Researcher: The target is a PEGA domain-containing protein from Candidatus Coatesbacteria, possibly just one domain of it: MVLILLLSCGGEEMKTLFKKEIDSGIMIEAVAGENTPLDGIVEVCKCGEHHQIITEGYTGASIPLYPGTYDLRIKARGDEIWITEVEVKEGEFTYRKVRFPNAQMLVQLIDGENHLDASVLIYRVDSPDLSVADTWTETVIDLPPGEYFAVVEFVGMRGVIDNINLSEDDRKTYSITVDDLEQVE

The starting design is a 64-residue minibinder: MRFSRRMEEQIERLVERLETMSPEARARKIIRIIRFYARRGGELSEEIIAVLLELFEAFARLDQ

How does it sit?

Modeller: Its first two helices lie across strands and loops of the target. Every target residue we discuss is numbered above 100, so lower numbers are the binder's. On helix 1, Arg13 pairs with target Glu153, and Arg17 with Asp134. On helix 2, Lys29 pairs with Asp117, while Ile33, Phe36 and Tyr37 cover a hydrophobic patch around Phe154, Val155 and Met157. All structures and outcomes here are computed predictions about the interface, not measurements.

Researcher: Do Arg17 to Ile and Tyr37 to Phe make a better binder?

Modeller: No, a far worse one by prediction, with no reliable pose. Ile cannot make Arg17's salt bridge to Asp134 or its hydrogen bond to Ser119, and Phe lacks the hydroxyl Tyr37 offers the Val155 backbone. Either loss could matter. The starting design remains the parent, our best so far.

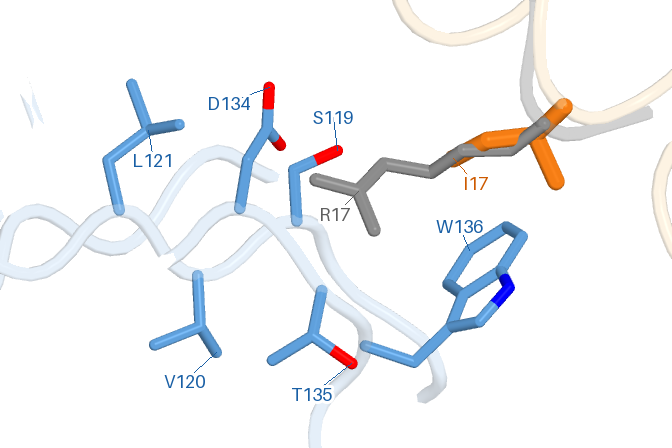
Arg17 to Ile, overlaid on the parent's pose near Ser119, Asp134 and Trp136, with the old side chain gray, the new orange and target residues blue. Throughout, dashed lines are the polar contacts of just the one model drawn; the text follows the consensus of the predictions, so the two can differ.

Researcher: Is the design with Leu14 to Tyr and Lys29 to Arg worse at binding than the parent?

Modeller: Yes, it is predicted to be worse, and its placement is uncertain. Leu14 only grazes Trp136 and Val155, and Lys29 pairs with Asp117. Both replacements are bulkier, which may disturb the fit.

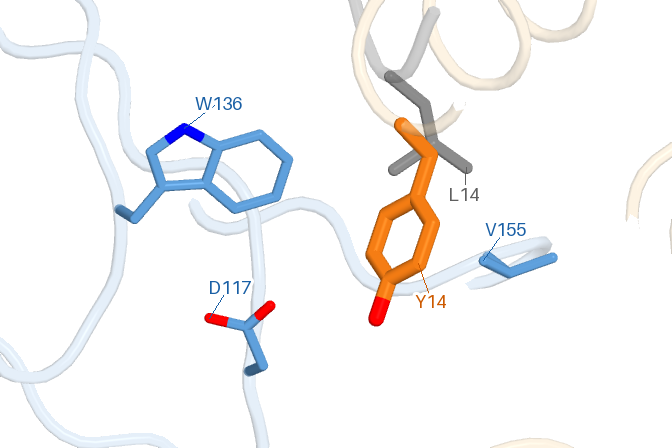
Leu14 to Tyr near target Asp117, Trp136 and Val155.

Researcher: How does Arg13 to Lys change affinity?

Modeller: It probably raises it, by prediction. Arg13 lies against Leu121 and pairs with Glu153. Lys instead pairs with Asp134, hydrogen bonds to Ser119 and rests on Trp136. The slimmer side chain seems to suit this acidic and aromatic site. This becomes the parent.

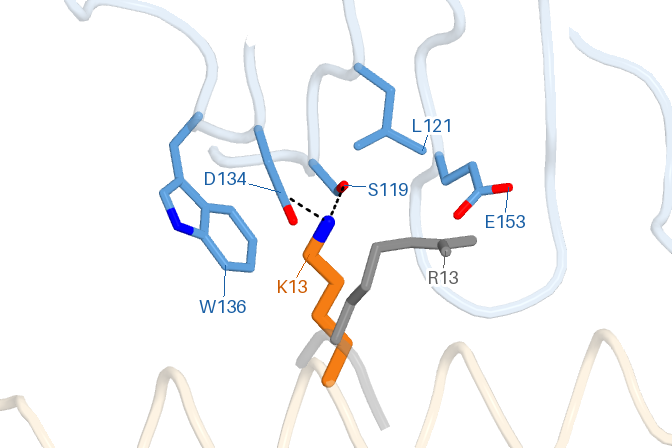
Arg13 to Lys among target Ser119, Leu121, Asp134, Trp136 and Glu153.

Researcher: Does the Arg32 to Trp design retain less affinity?

Modeller: Yes, far less is predicted, and no dependable pose emerges. In this parent, Arg32 on helix 2 merely brushes His115, so lost contacts explain little. A rigid ring may not fit, or the positive charge may help near the target's aspartates.

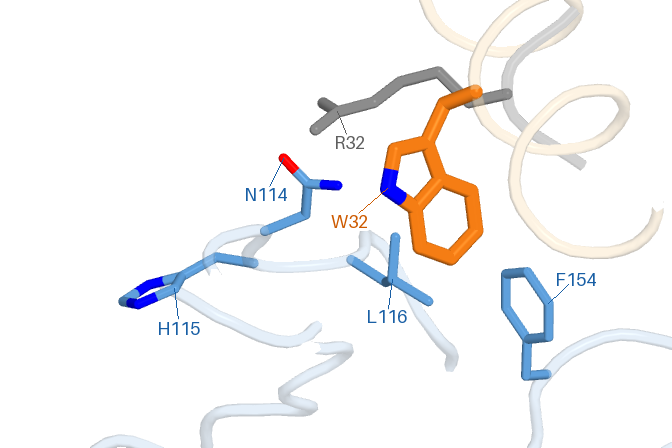
Arg32 to Trp, overlaid on the parent's pose near His115, Leu116 and Phe154.

Researcher: Would Arg6 to Glu with Tyr37 to His strengthen the grip?

Modeller: Yes, modelled binding strengthens. Arg6 sits near a like charge, target Arg158. Glu turns that into a salt bridge and keeps the contact with Val184, though it now neighbours the acidic Glu153. His37 preserves the hydrogen bond to the Val155 backbone. Elsewhere, Ile48 gains contact with Val155 as Gln10 and Ile33 lose it, and Arg40 settles against Gln183. The charge reversal is a plausible cause, but neither substitution is isolated. Both carry forward in the new parent.

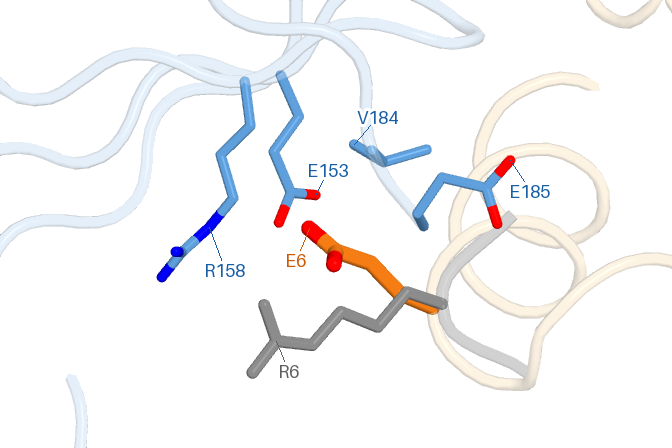
Arg6 to Glu near target Glu153, Arg158 and Val184.

Researcher: Does Met1 to Phe make a better binder?

Modeller: No, it is predicted to be about the same. Neither side chain touches the target steadily from this loose end of the binder, so the parent stays.

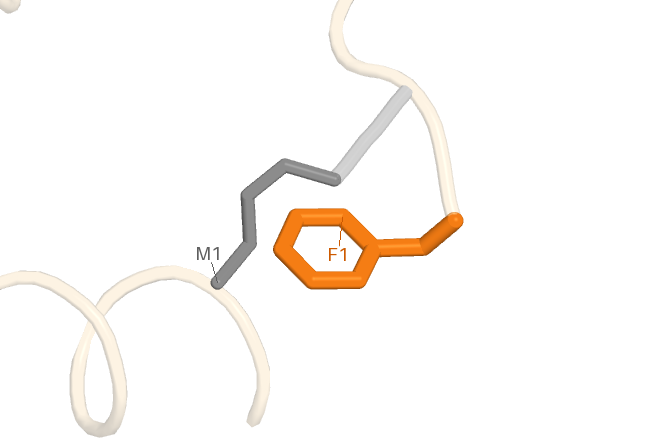
Met1 to Phe, with no target residue close enough to draw.

Researcher: Is the design with Met7 to Ile and Leu14 to Phe worse at binding?

Modeller: Yes, far worse in the prediction. Met7 touches Gly156 and Val184, while Ile here reaches only Val184. Phe14 meets Val155 as Leu did. Gln10 regains Val155, but Lys29 loses its hydrogen bond to the Asp117 backbone. This design alone cannot say which substitution is responsible.

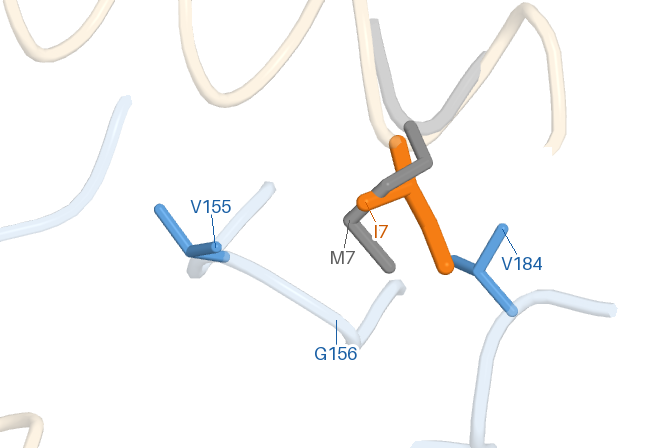
Met7 to Ile near target Val155, Gly156 and Val184.

Researcher: How do Glu6 to Lys and Ile33 to Phe change affinity?

Modeller: They probably lower it sharply, and the model finds no convincing pose. Lys puts a positive charge back where Glu pairs with Arg158. Phe33 may also crowd target Phe154, against which Ile rests.

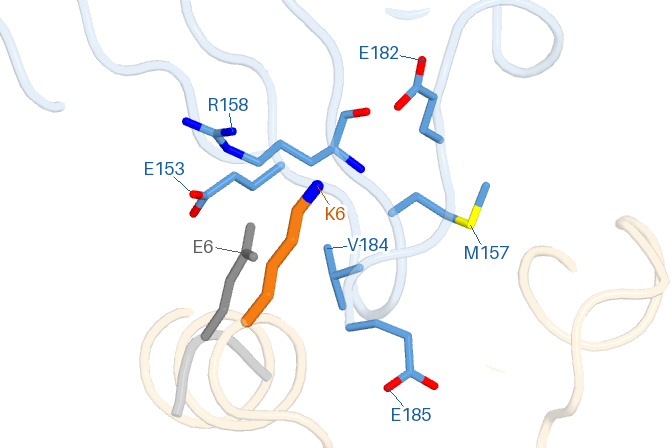
Glu6 to Lys, overlaid on the parent's pose near Glu153, Arg158 and Val184.

Researcher: Does the design with Met1 to Phe and Lys29 to Arg retain less affinity?

Modeller: Yes, it is expected to retain less. Arg keeps the salt bridge with Asp117 but lacks Lys29's hydrogen bond to that residue's backbone. Phe1 makes no steady contact and is neutral alone, which points to Arg29. Matching the charge is apparently not enough.

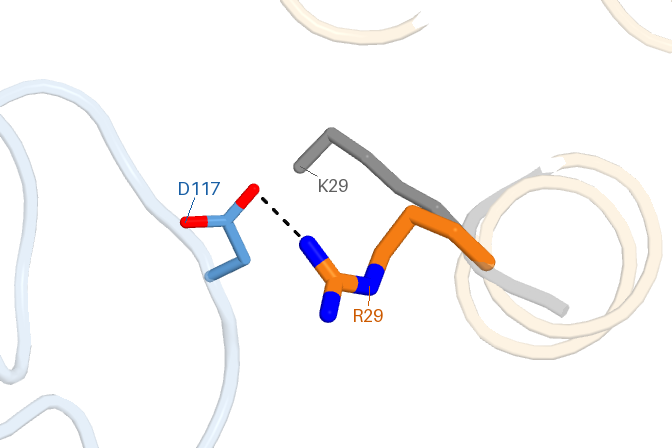
Lys29 to Arg beside target Asp117.

Researcher: Would Ile11 to Glu with Phe36 to Tyr strengthen the grip?

Modeller: No, the predicted grip weakens greatly, with no settled pose. Phe36 nestles against Phe154, Met157 and Val178, where a hydroxyl may be unwelcome. Ile11 hardly reaches Val155, but a charge there could disturb the binder's own packing.

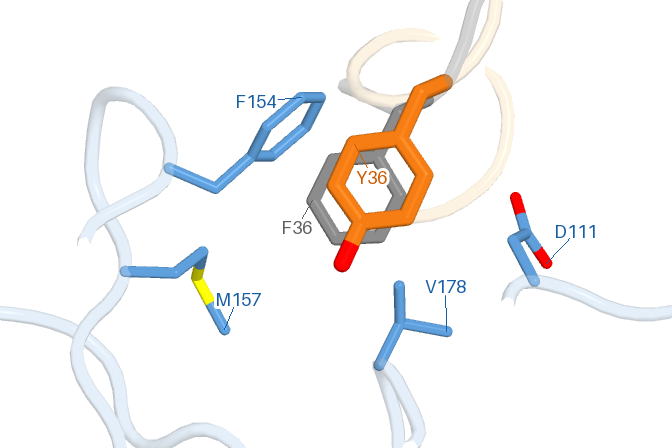
Phe36 to Tyr, overlaid on the parent's pose near Asp111, Phe154, Met157 and Val178.

Researcher: Do Leu14 to Phe and Arg17 to His make a better binder?

Modeller: No, a far worse one by prediction. In this parent, Arg17 pairs with Asp117 and lies on Trp136. His hydrogen bonds to both but gives up the salt bridge. Phe14 still meets Val155, while Ile48 loses Val155 and Lys29 loses its backbone hydrogen bond.

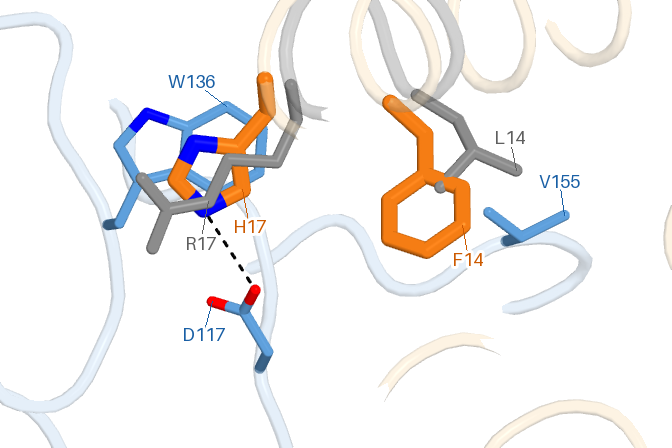
Arg17 to His and Leu14 to Phe near target Asp117, Trp136 and Val155.

Researcher: Is Leu14 to Phe on its own worse at binding?

Modeller: Yes, it is predicted to be far worse. Phe keeps the Val155 contact, but Lys29 loses both its salt bridge and its hydrogen bond to Asp117, and Ile48 leaves Val155. I infer that an aromatic ring here shifts the neighbouring helices, which would also fit the Tyr14 design. Phe14 could account for the losses in both pairs containing it.

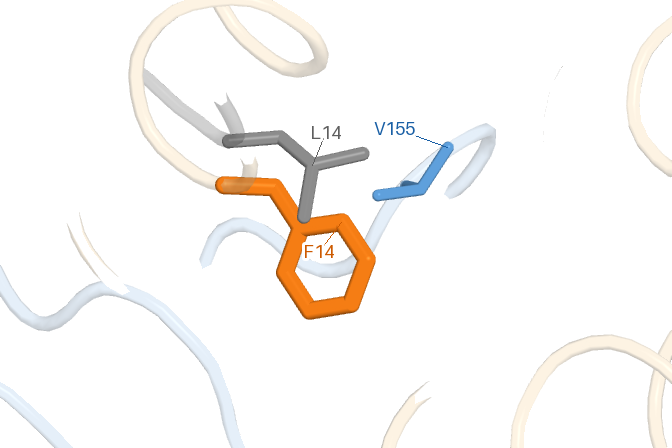
Leu14 to Phe beside target Val155.

Researcher: How do Lys29 to Glu and Leu44 to Phe change affinity?

Modeller: They probably lower it a great deal, leaving no trustworthy pose. Glu would face Asp117 with a like charge, replacing Lys29's salt bridge with repulsion. Leu44, on helix 3, rests on Gln183, and the effect of enlarging it cannot be separated.

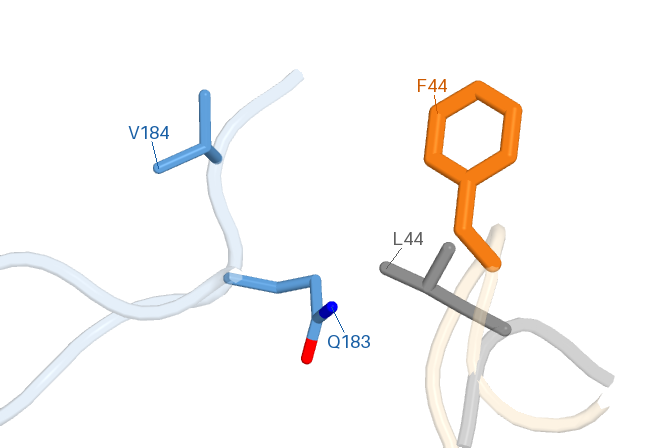
Leu44 to Phe near target Gln183 and Val184.

Researcher: Does the design with Glu6 to Ser and Phe36 to Val retain less affinity?

Modeller: Yes, less is predicted, and the binder sits differently. Ser6 has no steady contact in place of the Arg158 salt bridge. Val36 touches Val132 and Ala133, away from the patch Phe occupies. Shrinking both side chains may leave too little to hold the original pose.

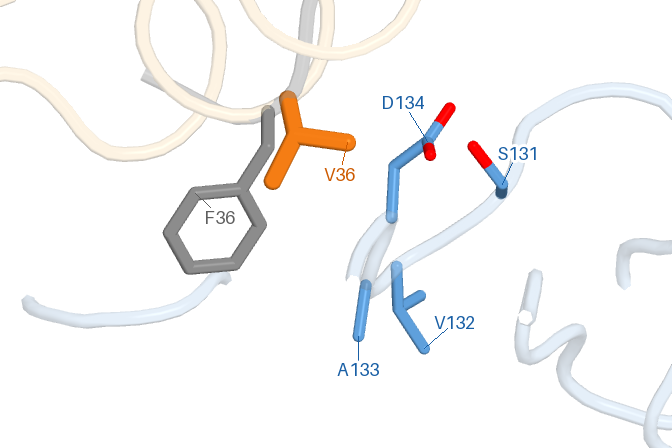
Phe36 to Val near target Val132 and Ala133, with the parent overlaid on this design's pose.

Researcher: Would Phe36 to Trp with Leu44 to Tyr strengthen the grip?

Modeller: No, the modelled grip weakens. Trp keeps Phe36's hydrophobic partners and adds a hydrogen bond to Asp111. Tyr44 moves from Gln183 to Val184 and Glu185, and other contacts form along that tail. However, Lys13 no longer rests on Ser119 and Trp136, and Arg39 loses its salt bridge with Asp111. The larger rings may buy new contacts at the cost of better ones.

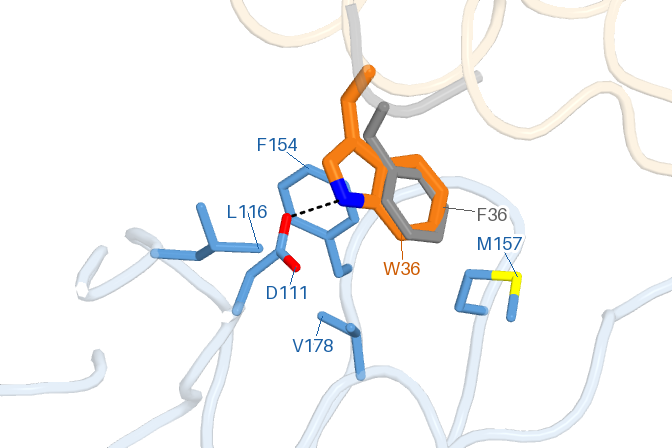
Phe36 to Trp among target Asp111, Phe154, Met157 and Val178.

Researcher: Do Arg39 to Phe and Arg40 to Ala make a better binder?

Modeller: No, a far worse one is predicted, without a credible pose. Arg39 pairs with Asp111, while Arg40 lies along Met157 and hydrogen bonds to Gln183. Neither replacement can make those polar bonds, so this end of helix 2 probably loses its hold.

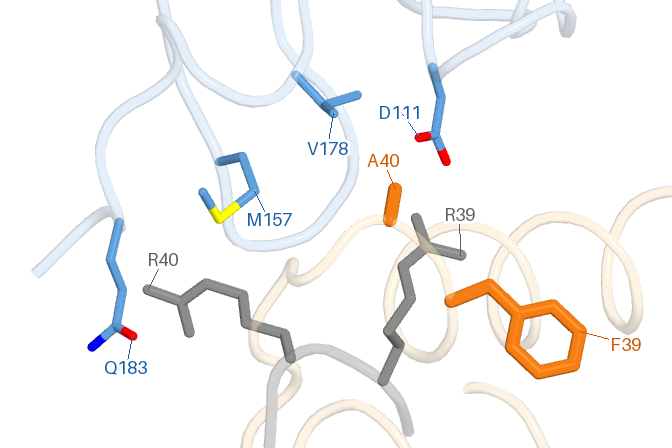
Arg39 to Phe and Arg40 to Ala, overlaid on the parent's pose near Asp111, Met157 and Gln183.

Researcher: Is the design with Glu6 to Tyr and Arg40 to Ser worse at binding?

Modeller: Yes, far worse by prediction, and its placement is unresolved. Tyr has no charge to pair with Arg158, and Ser is probably too short to reach Met157 and Gln183 as Arg40 does.

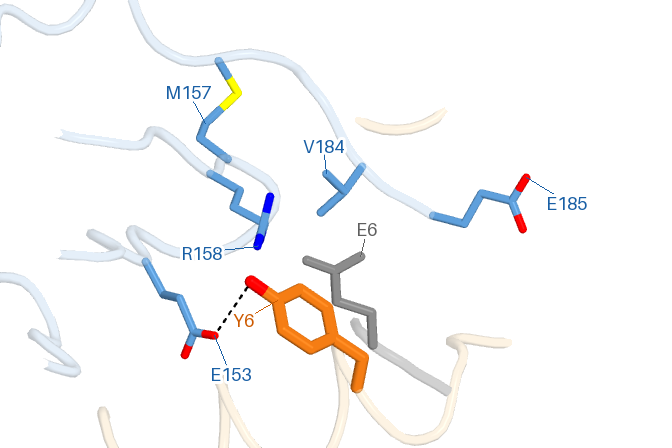
Glu6 to Tyr, overlaid on the parent's pose near Glu153, Arg158 and Val184.

Researcher: How do Met1 to Phe and Met7 to Ile change affinity?

Modeller: They probably raise it, by prediction, and both carry forward. Phe1 still has no steady contact, and Ile7 touches Gly156 and Val184 just as Met does, so the contacts don't explain the gain. Since Phe1 alone is neutral, Ile7 is the likelier source, perhaps because it is less flexible. Its earlier poor showing comes alongside Phe14.

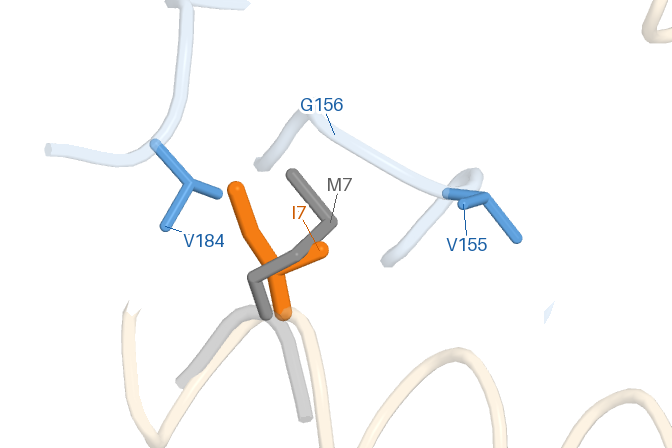
Met7 to Ile beside target Val155, Gly156 and Val184.

Researcher: Which design is best overall?

Modeller: That one, with Met1 to Phe, Arg6 to Glu, Met7 to Ile, Arg13 to Lys and Tyr37 to His. It has a confidently modelled interface and is predicted to bind far better than the start. Its sequence is: FRFSREIEEQIEKLVERLETMSPEARARKIIRIIRFHARRGGELSEEIIAVLLELFEAFARLDQ

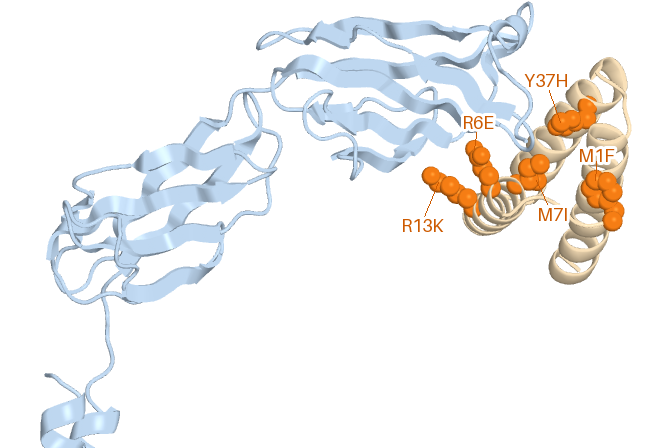
The final complex, with the target pale blue, the binder pale orange and side chains that differ from the start as orange spheres.

Researcher: What does this target want from a binder?

Modeller: The predictions favor a closely fitted hydrophobic centre: Phe36 against Phe154, Met157 and Val178, Ile33 on Phe154, Leu14 and Ile48 on Val155, and Ile7 on Gly156 and Val184. Gln10 and His37 hydrogen bond to the backbone there.

Around it they favor matched charges: Lys13 for Asp134, Arg17 and Lys29 for Asp117, Arg39 for Asp111, and Glu6 for Arg158, with Arg40 reaching Gln183. At 13 and 29, Lys appears to suit better than Arg.

They most clearly disfavor Phe at 14 and Trp at 32. Designs that replace Phe36, or remove or reverse those paired charges, also fare worse, though always with a second substitution sharing the blame.